# Antibody mutations against a Bacteroidota LysR family transcriptional regulator

Target sequence: MITDFRLRVFRTAAEKLSFTRAASELFITQPAVTKHVGELERQLGVALFLRRGGTIALTPEGERLLGYARRILS

Starting antibody Fv, each chain numbered sequentially: VH: EVKLEESGGGLVQPGGSMKLSCATSGFDFDFTIIDWVRQSPEKGLEWVAEIQRKFAGAATYYAESVKGRFTISRDDSKRRVYLQMNTLRAEDTGIYYCTGLDEDIYVLAYWGQGTLVTVSA VL: DVVMTQTPLSLPVSLGNQASISCRSSQSLVNSDGETFLHWYLQKPGQSPKLLIYKVSNRASGVPDRFSGSGSGTDFTLKISRVEAEDLGVYFCSQNVDGIYTFGSGTKLEIK

Modelled complex:
């Protein structure tokens, strides 16, 4: 079940391309952001972010979900 | 508890092949990034290869020194990562560590005890 | 690749004294959101490397507070305020800012 808050965590992380900054904005810990995004990816069966060391980008699936999240949460 | 255990090392002649295995437990393997790092007296610690999460297409990356000779792969049903090493050279001698990335801090935080590979005539 | 230069390569120290190890990178280790991907590992004799400090100054779980990291840009320092016997071993700095890992050559901390 995708919750409104989990989708908001995803949107914030996607717009900032930073789990650390998303955590700060949402007033939660970075491990909580990682957990919410990870559970969302598991529920959807796809990666939403590509992470290599200090770099992070959206996957094509992540870009599509960001579009939905912006419309739904606006 | 995260555990990583390497196996498959030993003595091999130059030009030979060897396959290392890394057994993993204690984390969600489908979302785990695994790297091989080797250590020798001459070069110290040297990153070798990385395999990405299952859901990120399990993309693979290699150090220039091993490209075309080494192949990293994963078996998700067995929770294992493998390093196939072909056309081995004396310079490949070292202790090979299987390492895991901590997703919260994005650093190689989990290390196995290593398996020794010796490439010698 | 990013070259990591450690000094000194060998550091003899008396127990209870301070130790300081330097690491310099050939390029900035700062990523697009301002985090610096410089890490320190300790390898005790007969063991695999263990994470000591991550992202310049954050101590890994269980690491005593006598260990501290500092630095910015391309110059970084690890300090041990009061060296104990359990701190002996080889210290490595490492970076992974772009997903390719490189390591310093190591600094062997040993009893004077």
């Amino acid at each position: 079940m995708i919750t409104d808050f989990r989708l908001r965590v995803f949107r914030t992380a996607a717009e900032k391309l930073s789990f650390t900054r998303a955590a700060s904005e949402l007033f939660i810990t970075q491990p909580a952001v990682t957990k919410h995004v990870g559970e969302l990816e598991r529920q959807l069966g796809v990666a939403l972010f590509l992470r290599r060391g200090g770099t992070i980008a959206l996957t094509p699936e992540g870009e599509r979900l960001l579009g939905y999240a912006r419309r739904i949460l606006s | 508890e995260v555990k990583l255990e390497e196996s498959g090392g030993g003595l091999v002649q130059p030009g030979g092949s060897m396959k290392l295995s890394c057994a993993t437990s204690g984390f969600d393997f489908d979302f785990t990034i695994i790297d091989w790092v080797r250590q020798s007296p001459e070069k110290g610690l040297e990153w070798v290869a990385e395999i990405q999460r299952k859901f990120a297409g399990a993309a693979t990356y290699y150090a220039e020194s091993v490209k075309g000779r080494f192949t990293i792969s994963r078996d998700d049903s067995k929770r294992r990562v493998y390093l196939q090493m072909n056309t081995l050279r004396a310079e490949d001698t070292g202790i090979y560590y299987c390492t895991g990335l901590d997703e919260d801090i994005y650093v190689l935080a989990y290390w196995g005890q290593g398996t020794l590979v010796t490439v010698s005539a | 690749d990013v070259v990591m230069t450690q000094t000194p390569l060998s550091l003899p120290v008396s127990l209870g004294n301070q130790a300081s190890i330097s690491c310099r990178s050939s390029q900035s280790l700062v990523n697009s959101d301002g985090e610096t991907f410089l890490h320190w590992y300790l390898q005790k004799p007969g063991q695999s490397p263990k994470l000591l400090i991550y992202k310049v100054s954050n101590r890994a779980s269980g690491v005593p507070d006598r260990f501290s990291g500092s630095g910015s840009g391309t110059d970084f320092t690890l300090k041990i305020s009061r060296v104990e016997a359990e701190d002996l071993g080889v210290y490595f700095c490492s970076q992974n800012v772009d997903g390719i890992y490189t390591f310093g050559s190591g600094t062997k901390l040993e009893i004077k």

All structures and outcomes here are computed predictions, untested by experiment.

## Heavy-chain Q52W/F55Y

Gln52 hydrogen-bonds to the backbone of target Arg51, and Phe55 lies against target Gly45 and Val46. How do larger rings fare in CDR-H2?

Result: The calculation strongly disfavors them and finds no reliable pose. Tryptophan may crowd a site suited to a slimmer, polar side chain.

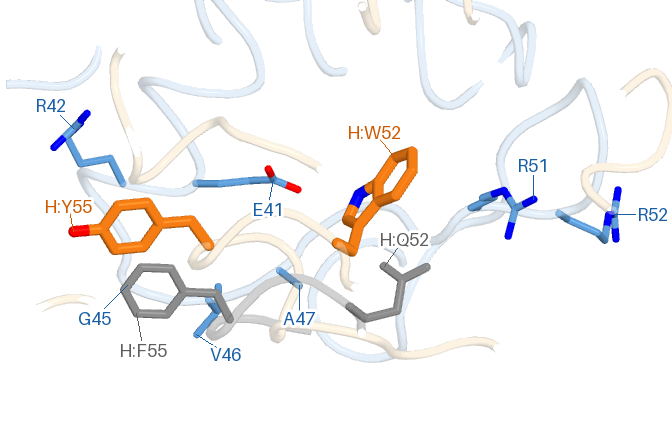
Heavy-chain Q52W/F55Y near target Arg51 and Gly45, with old side chains gray, new ones orange and target residues blue. The close-ups each come from a single predicted structure, whose polar contacts are dashed; the text counts only contacts that most of the models share.

## Heavy-chain F31L/F55Y, light-chain G34V

Phe31 rests on target Glu41 and Arg42, Phe55 on Gly45 and Val46, and Gly34 makes no lasting contact. What do these swaps do?

Result: They are predicted to be harmless, and the parent stays. Leu31 shifts to target Gly38 while Tyr55 reaches Arg42, possibly compensating.

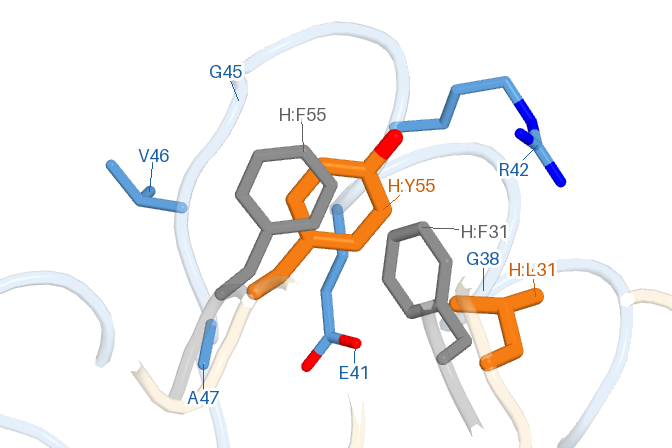
Heavy-chain F31L/F55Y beside target Gly38, Arg42 and Val46.

## Heavy-chain F55G, light-chain V97S/G99W

Phe55, Val97 and Gly99 hydrogen-bond through their backbones to target Ala47, Gly54 and Arg52, respectively. Do their side chains matter?

Result: Computed binding goes down, with no dependable pose. Losing the ring at 55 or adding bulk at 99 could be responsible.

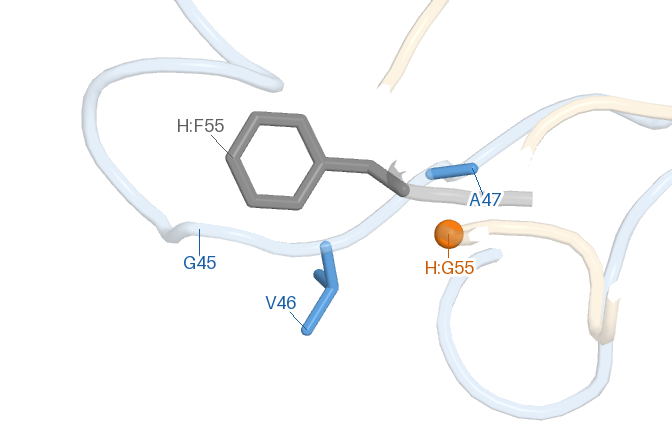
Heavy-chain F55G by target Gly45, Val46 and Ala47.

## Heavy-chain F55Y, light-chain F37W

Phe55 covers target Gly45 and Val46, and Phe37 covers Gly53 and Gly54. What if both rings grow?

Result: The pair is predicted to strengthen binding, and this candidate becomes the parent. Tyr55 reaches target Arg42, and Trp37 stays on the glycines, whose exposed backbone may suit a broad ring.

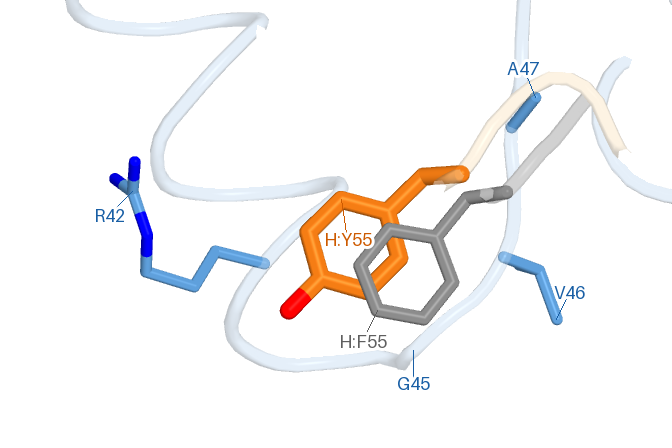
Heavy-chain F55Y near target Arg42, Gly45 and Ala47.

## Heavy-chain R53E/Y106G, light-chain L29V

Arg53 forms a salt bridge with target Glu41, Tyr106 lies along Arg51 to Gly53, and Leu29 has no steady contact. How does this trio fare?

Result: It is predicted to be very damaging. Glu53 pairs with target Arg51 but sits near Glu41, which probably repels it. Gly106 loses nearly all contact.

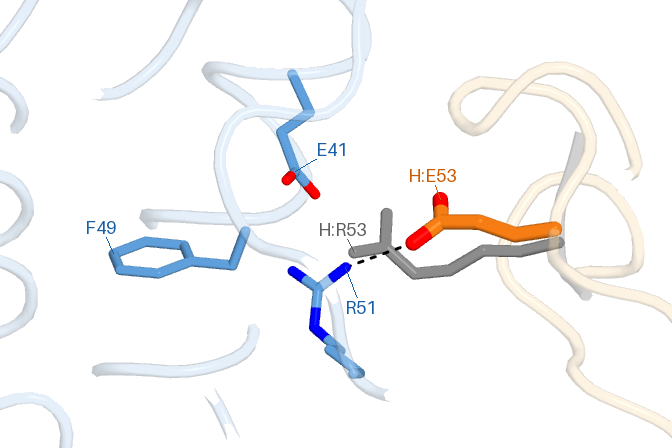
Heavy-chain R53E with target Glu41, Phe49 and Arg51.

## Heavy-chain G57K/D104N

Gly57 makes no lasting contact, and Asp104 in CDR-H3 rests on target Pro31. What follows from a more positive charge?

Result: The calculation favors it, and both mutations carry forward. Asn104 stays on Pro31, and Lys57 grazes target Glu61. The contacts offer little explanation.

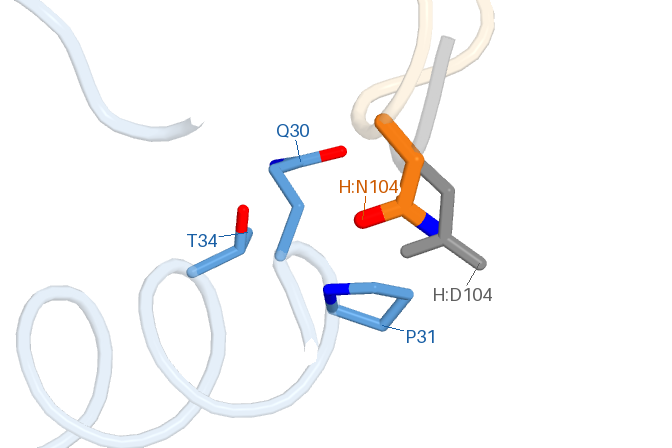
Heavy-chain D104N beside target Gln30, Pro31 and Thr34.

## Heavy-chain N104K/Y106I

Asn104 touches target Pro31, and Tyr106 touches Arg51. Can lysine and isoleucine replace them?

Result: The exchange is predicted to be harmful. Ile106 keeps contact with Arg51, but Lys104 leaves Pro31, perhaps being too long to settle against that helix.

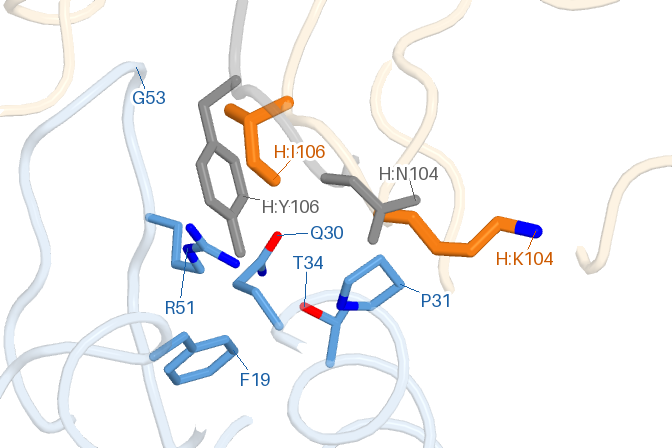
Heavy-chain N104K/Y106I near target Pro31, Thr34 and Arg51.

## Heavy-chain E50Y, light-chain V97A

Glu50 forms a salt bridge with target Arg52, and Val97 bonds backbone to backbone with Gly54. What do tyrosine and alanine bring?

Result: They are predicted to weaken binding. Ala97 keeps the bond, and Tyr50 leans on Arg52. Heavy-chain Asp35 takes over the salt bridge, perhaps an incomplete substitute.

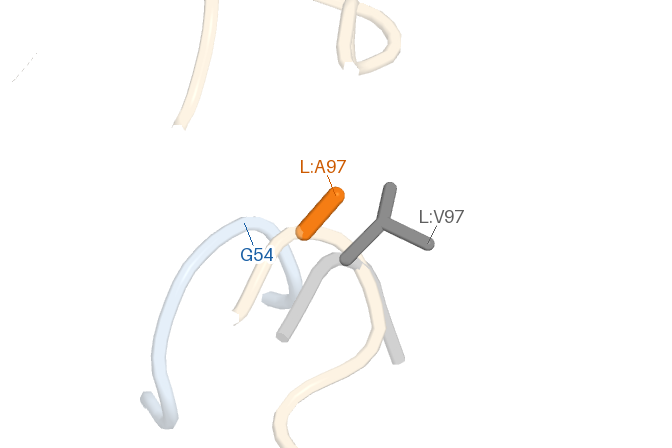
Light-chain V97A beside target Gly54.

## Heavy-chain D28E, light-chain N96T/D98E

Asp28 pairs with target Arg42, while Asn96 and Asp98 in CDR-L3 only brush the Arg52 to Thr55 stretch. What do conservative swaps do?

Result: Computed binding falls. Glu28 keeps the salt bridge, and Thr96 and Glu98 gain contacts. However, light-chain Asp33 loses its bonds to target Ser18 and Arg21, which may outweigh those gains.

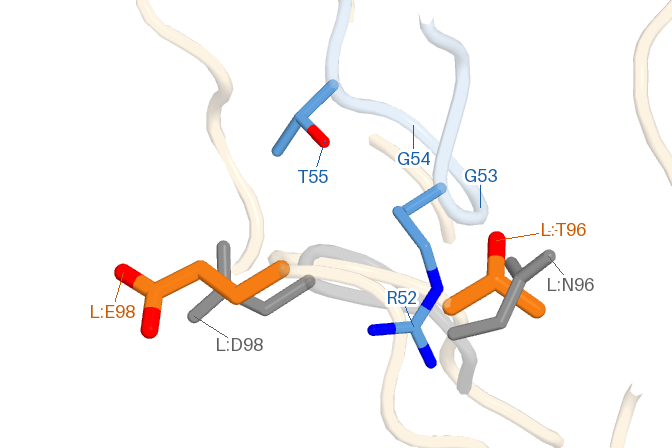
Light-chain N96T/D98E near target Gly54 and Thr55.

## Heavy-chain D28Q/Y106W

Asp28 pairs with target Arg42, and Tyr106 rests on Arg51. What about an amide and a larger ring?

Result: This candidate is disfavored by the calculation. Trp106 adds a hydrogen bond to the Arg51 backbone, but Gln28 loses the salt bridge and heavy-chain Asn104 leaves target Pro31, both plausible costs.

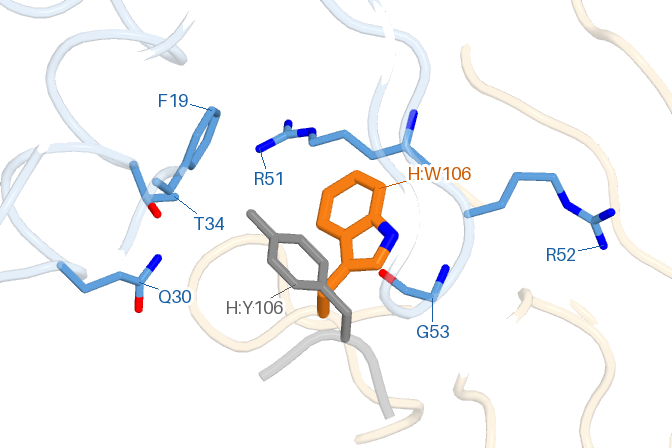
Heavy-chain Y106W beside target Arg51 and Gly53.

## Heavy-chain D28G/R53H, light-chain D98G

Asp28 and Arg53 pair with target Arg42 and Glu41, while Asp98 skims Arg52 and Thr55. What happens without these charges?

Result: The change is predicted to be damaging, probably because both salt bridges vanish. His53 also loses the arginine's hydrogen bond to the backbone of target Phe49.

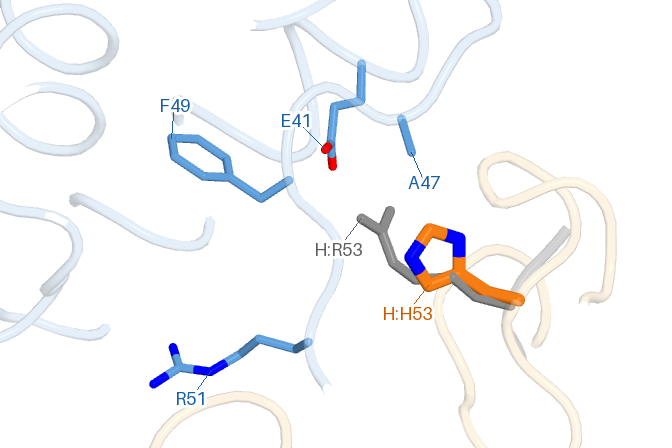
Heavy-chain R53H near target Glu41, Ala47 and Phe49.

## Heavy-chain Y106K, light-chain N31D/V97A

Tyr106 contacts target Arg51, and both Asn31 and Val97 hydrogen-bond to the Gly54 backbone. How does this combination fare?

Result: Computed binding goes down. Lys106 brings a positive charge next to Arg51, and Asp31, lacking the amide donor, loses its hydrogen bond. Either could contribute.

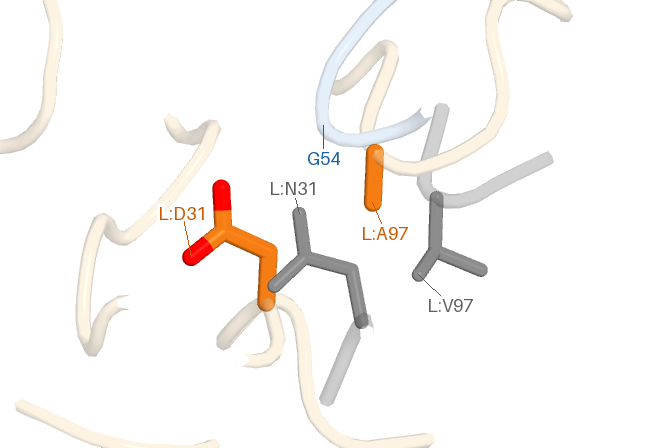
Light-chain N31D/V97A around target Gly54.

## Heavy-chain N104K, light-chain N31S

Asn104 sits on target Pro31, and Asn31 bonds to Gly54. What if both amides are replaced?

Result: The pair is predicted to be harmful. Lys104 gains a backbone hydrogen bond to target Thr34 but again leaves Pro31. Ser31 loses the Gly54 bond, perhaps for lack of reach.

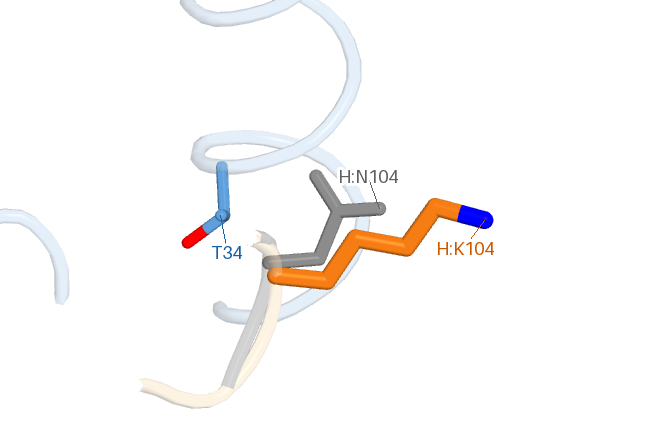
Heavy-chain N104K near target Thr34, with the old binder overlaid on the new pose.

## Heavy-chain Y106Q, light-chain V97L/D98T

Tyr106 rests on target Arg51, Val97 bonds to Gly54, and Asp98 skims Arg52 and Thr55. What do three uncharged replacements do?

Result: They are predicted to be advantageous and join the parent. Gln106 and Leu97 keep those contacts, Thr98 settles on Thr55, and heavy-chain Glu103 gains a backbone bond to Arg51. A closer fit along this strand may help, though no single mutation can be credited.

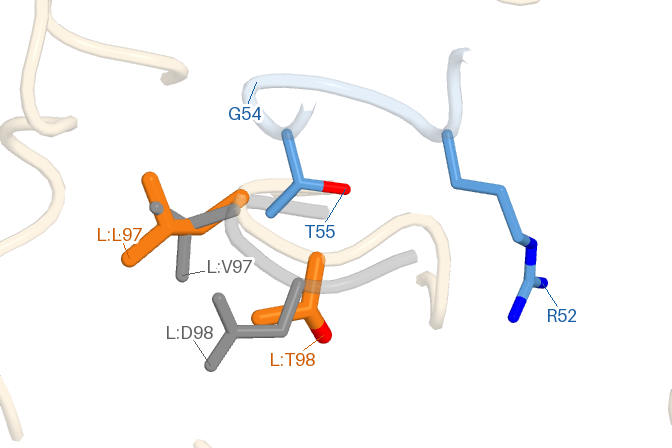
Light-chain V97L/D98T beside target Arg52, Gly54 and Thr55.

## Heavy-chain Y55R/N104K

Tyr55 covers target Arg42 and Gly45 to Ala47, while Asn104 touches Pro31 and hydrogen-bonds to Thr34. How do two basic residues fare?

Result: They are predicted to weaken binding greatly. Arg55 stays on the loop but leaves Arg42, possibly repelled, and heavy-chain Asp30 loses its salt bridge there. Lys104 gives up both of the asparagine's contacts.

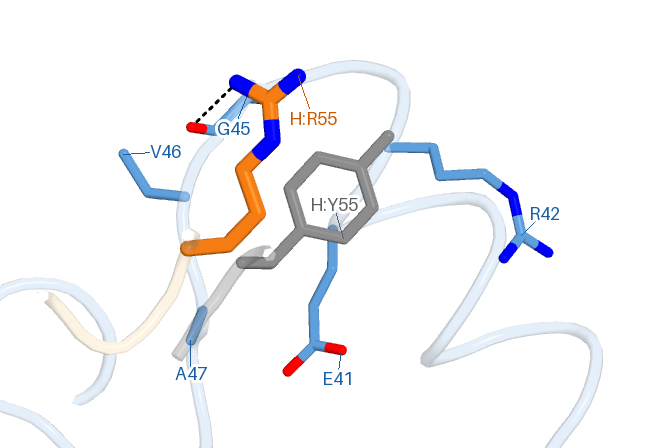
Heavy-chain Y55R near target Arg42, Gly45 and Ala47.

## Light-chain W37Y/G99N

Trp37 covers target Gly53 and Gly54, and the Gly99 backbone bonds to Arg52. What do tyrosine and asparagine change?

Result: The calculation disfavors them. Tyr37 bonds to Gly54 but uncovers Gly53, and Asn99 adds contact with Arg52. Light-chain Asn31 loses its hold on Gly54, suggesting a costly rearrangement.

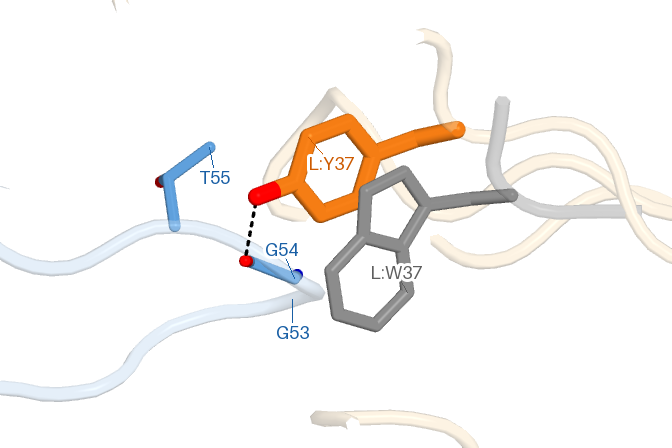
Light-chain W37Y beside target Gly53 and Gly54.

## Heavy-chain Y55F/N104T

Tyr55 spans target Arg42 and Gly45 to Ala47, and Asn104 contacts Pro31 and Thr34. Can similar residues stand in?

Result: Both are predicted to be tolerated, leaving the parent in place. Phe55 keeps the same contacts, so the hydroxyl seems dispensable. The compact Thr104 stays on Pro31.

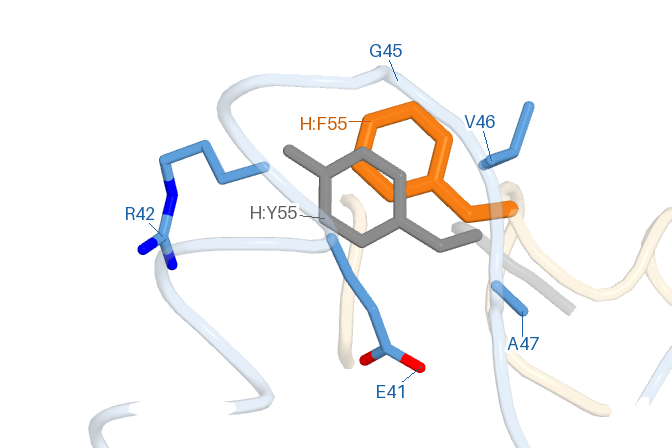
Heavy-chain Y55F against target Arg42, Val46 and Ala47.

## Heavy-chain E103H, light-chain D33N

Glu103 touches target Thr34 and bonds through its backbone to Arg51, while Asp33 engages Ser18 and Arg21. Are these acids needed?

Result: Computed binding is essentially unchanged, and the parent stays. His103 keeps the backbone bond. Asn33 hydrogen-bonds to target Leu17 and Arg21, perhaps offsetting the lost salt bridge.

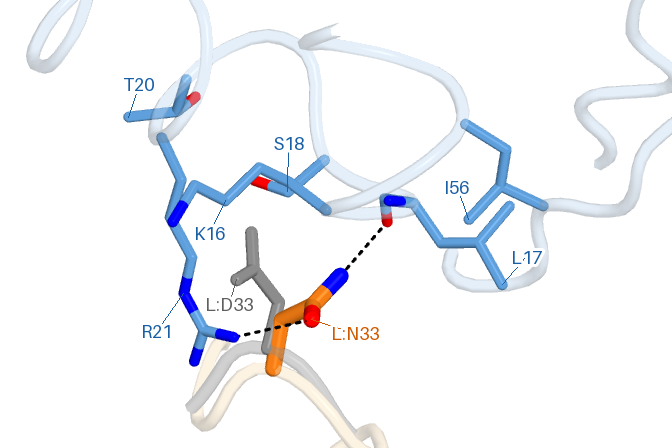
Light-chain D33N near target Leu17, Ser18 and Arg21.

## The final design and what the predictions favor

The best design carries heavy-chain F55Y/G57K/D104N/Y106Q and light-chain F37W/V97L/D98T. The calculation favors it strongly over the start, with moderate confidence in the interface.

Final sequence: VH: EVKLEESGGGLVQPGGSMKLSCATSGFDFDFTIIDWVRQSPEKGLEWVAEIQRKYAKAATYYAESVKGRFTISRDDSKRRVYLQMNTLRAEDTGIYYCTGLDENIQVLAYWGQGTLVTVSA VL: DVVMTQTPLSLPVSLGNQASISCRSSQSLVNSDGETWLHWYLQKPGQSPKLLIYKVSNRASGVPDRFSGSGSGTDFTLKISRVEAEDLGVYFCSQNLTGIYTFGSGTKLEIK

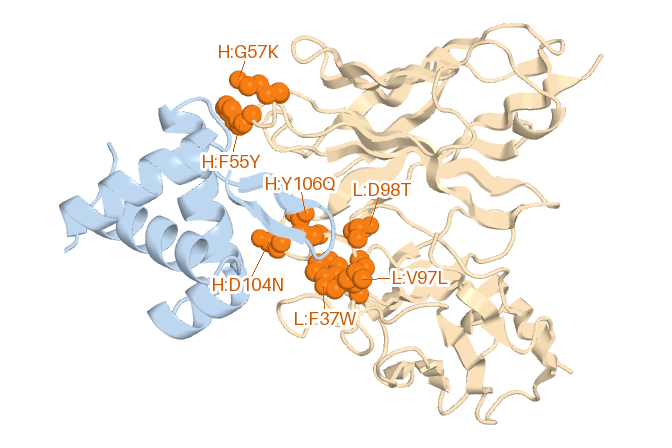
The final complex, with the target pale blue, the binder pale orange and mutated side chains as orange spheres.

Because mutations came in groups, the preferences at single positions are inferences. On the heavy chain, the predictions favor complementary charges: aspartates at 28 and 30 for target Arg42, Glu50 for Arg52, and Arg53 for Glu41. They also favor tyrosine or phenylalanine at 55 over the target's Gly45 to Ala47 loop, a compact polar residue at 104 against Pro31, and the neutral Gln106 beside Arg51.

On the light chain, they favor Trp37 over target Gly53 and Gly54, Asn31 as a hydrogen-bond donor to Gly54, and aspartate or asparagine at 33 near Arg21. Leu97, Thr98 and Gly99 suit the target's Arg52 to Thr55 stretch, where backbone bonds carry much of the contact.

The predictions argue against breaking the heavy-chain salt bridges, placing like charges together, putting lysine at heavy-chain 104, and enlarging heavy-chain Gln52 or light-chain Gly99. New contacts alone are a poor guide, since several disfavored candidates gain some while losing others nearby.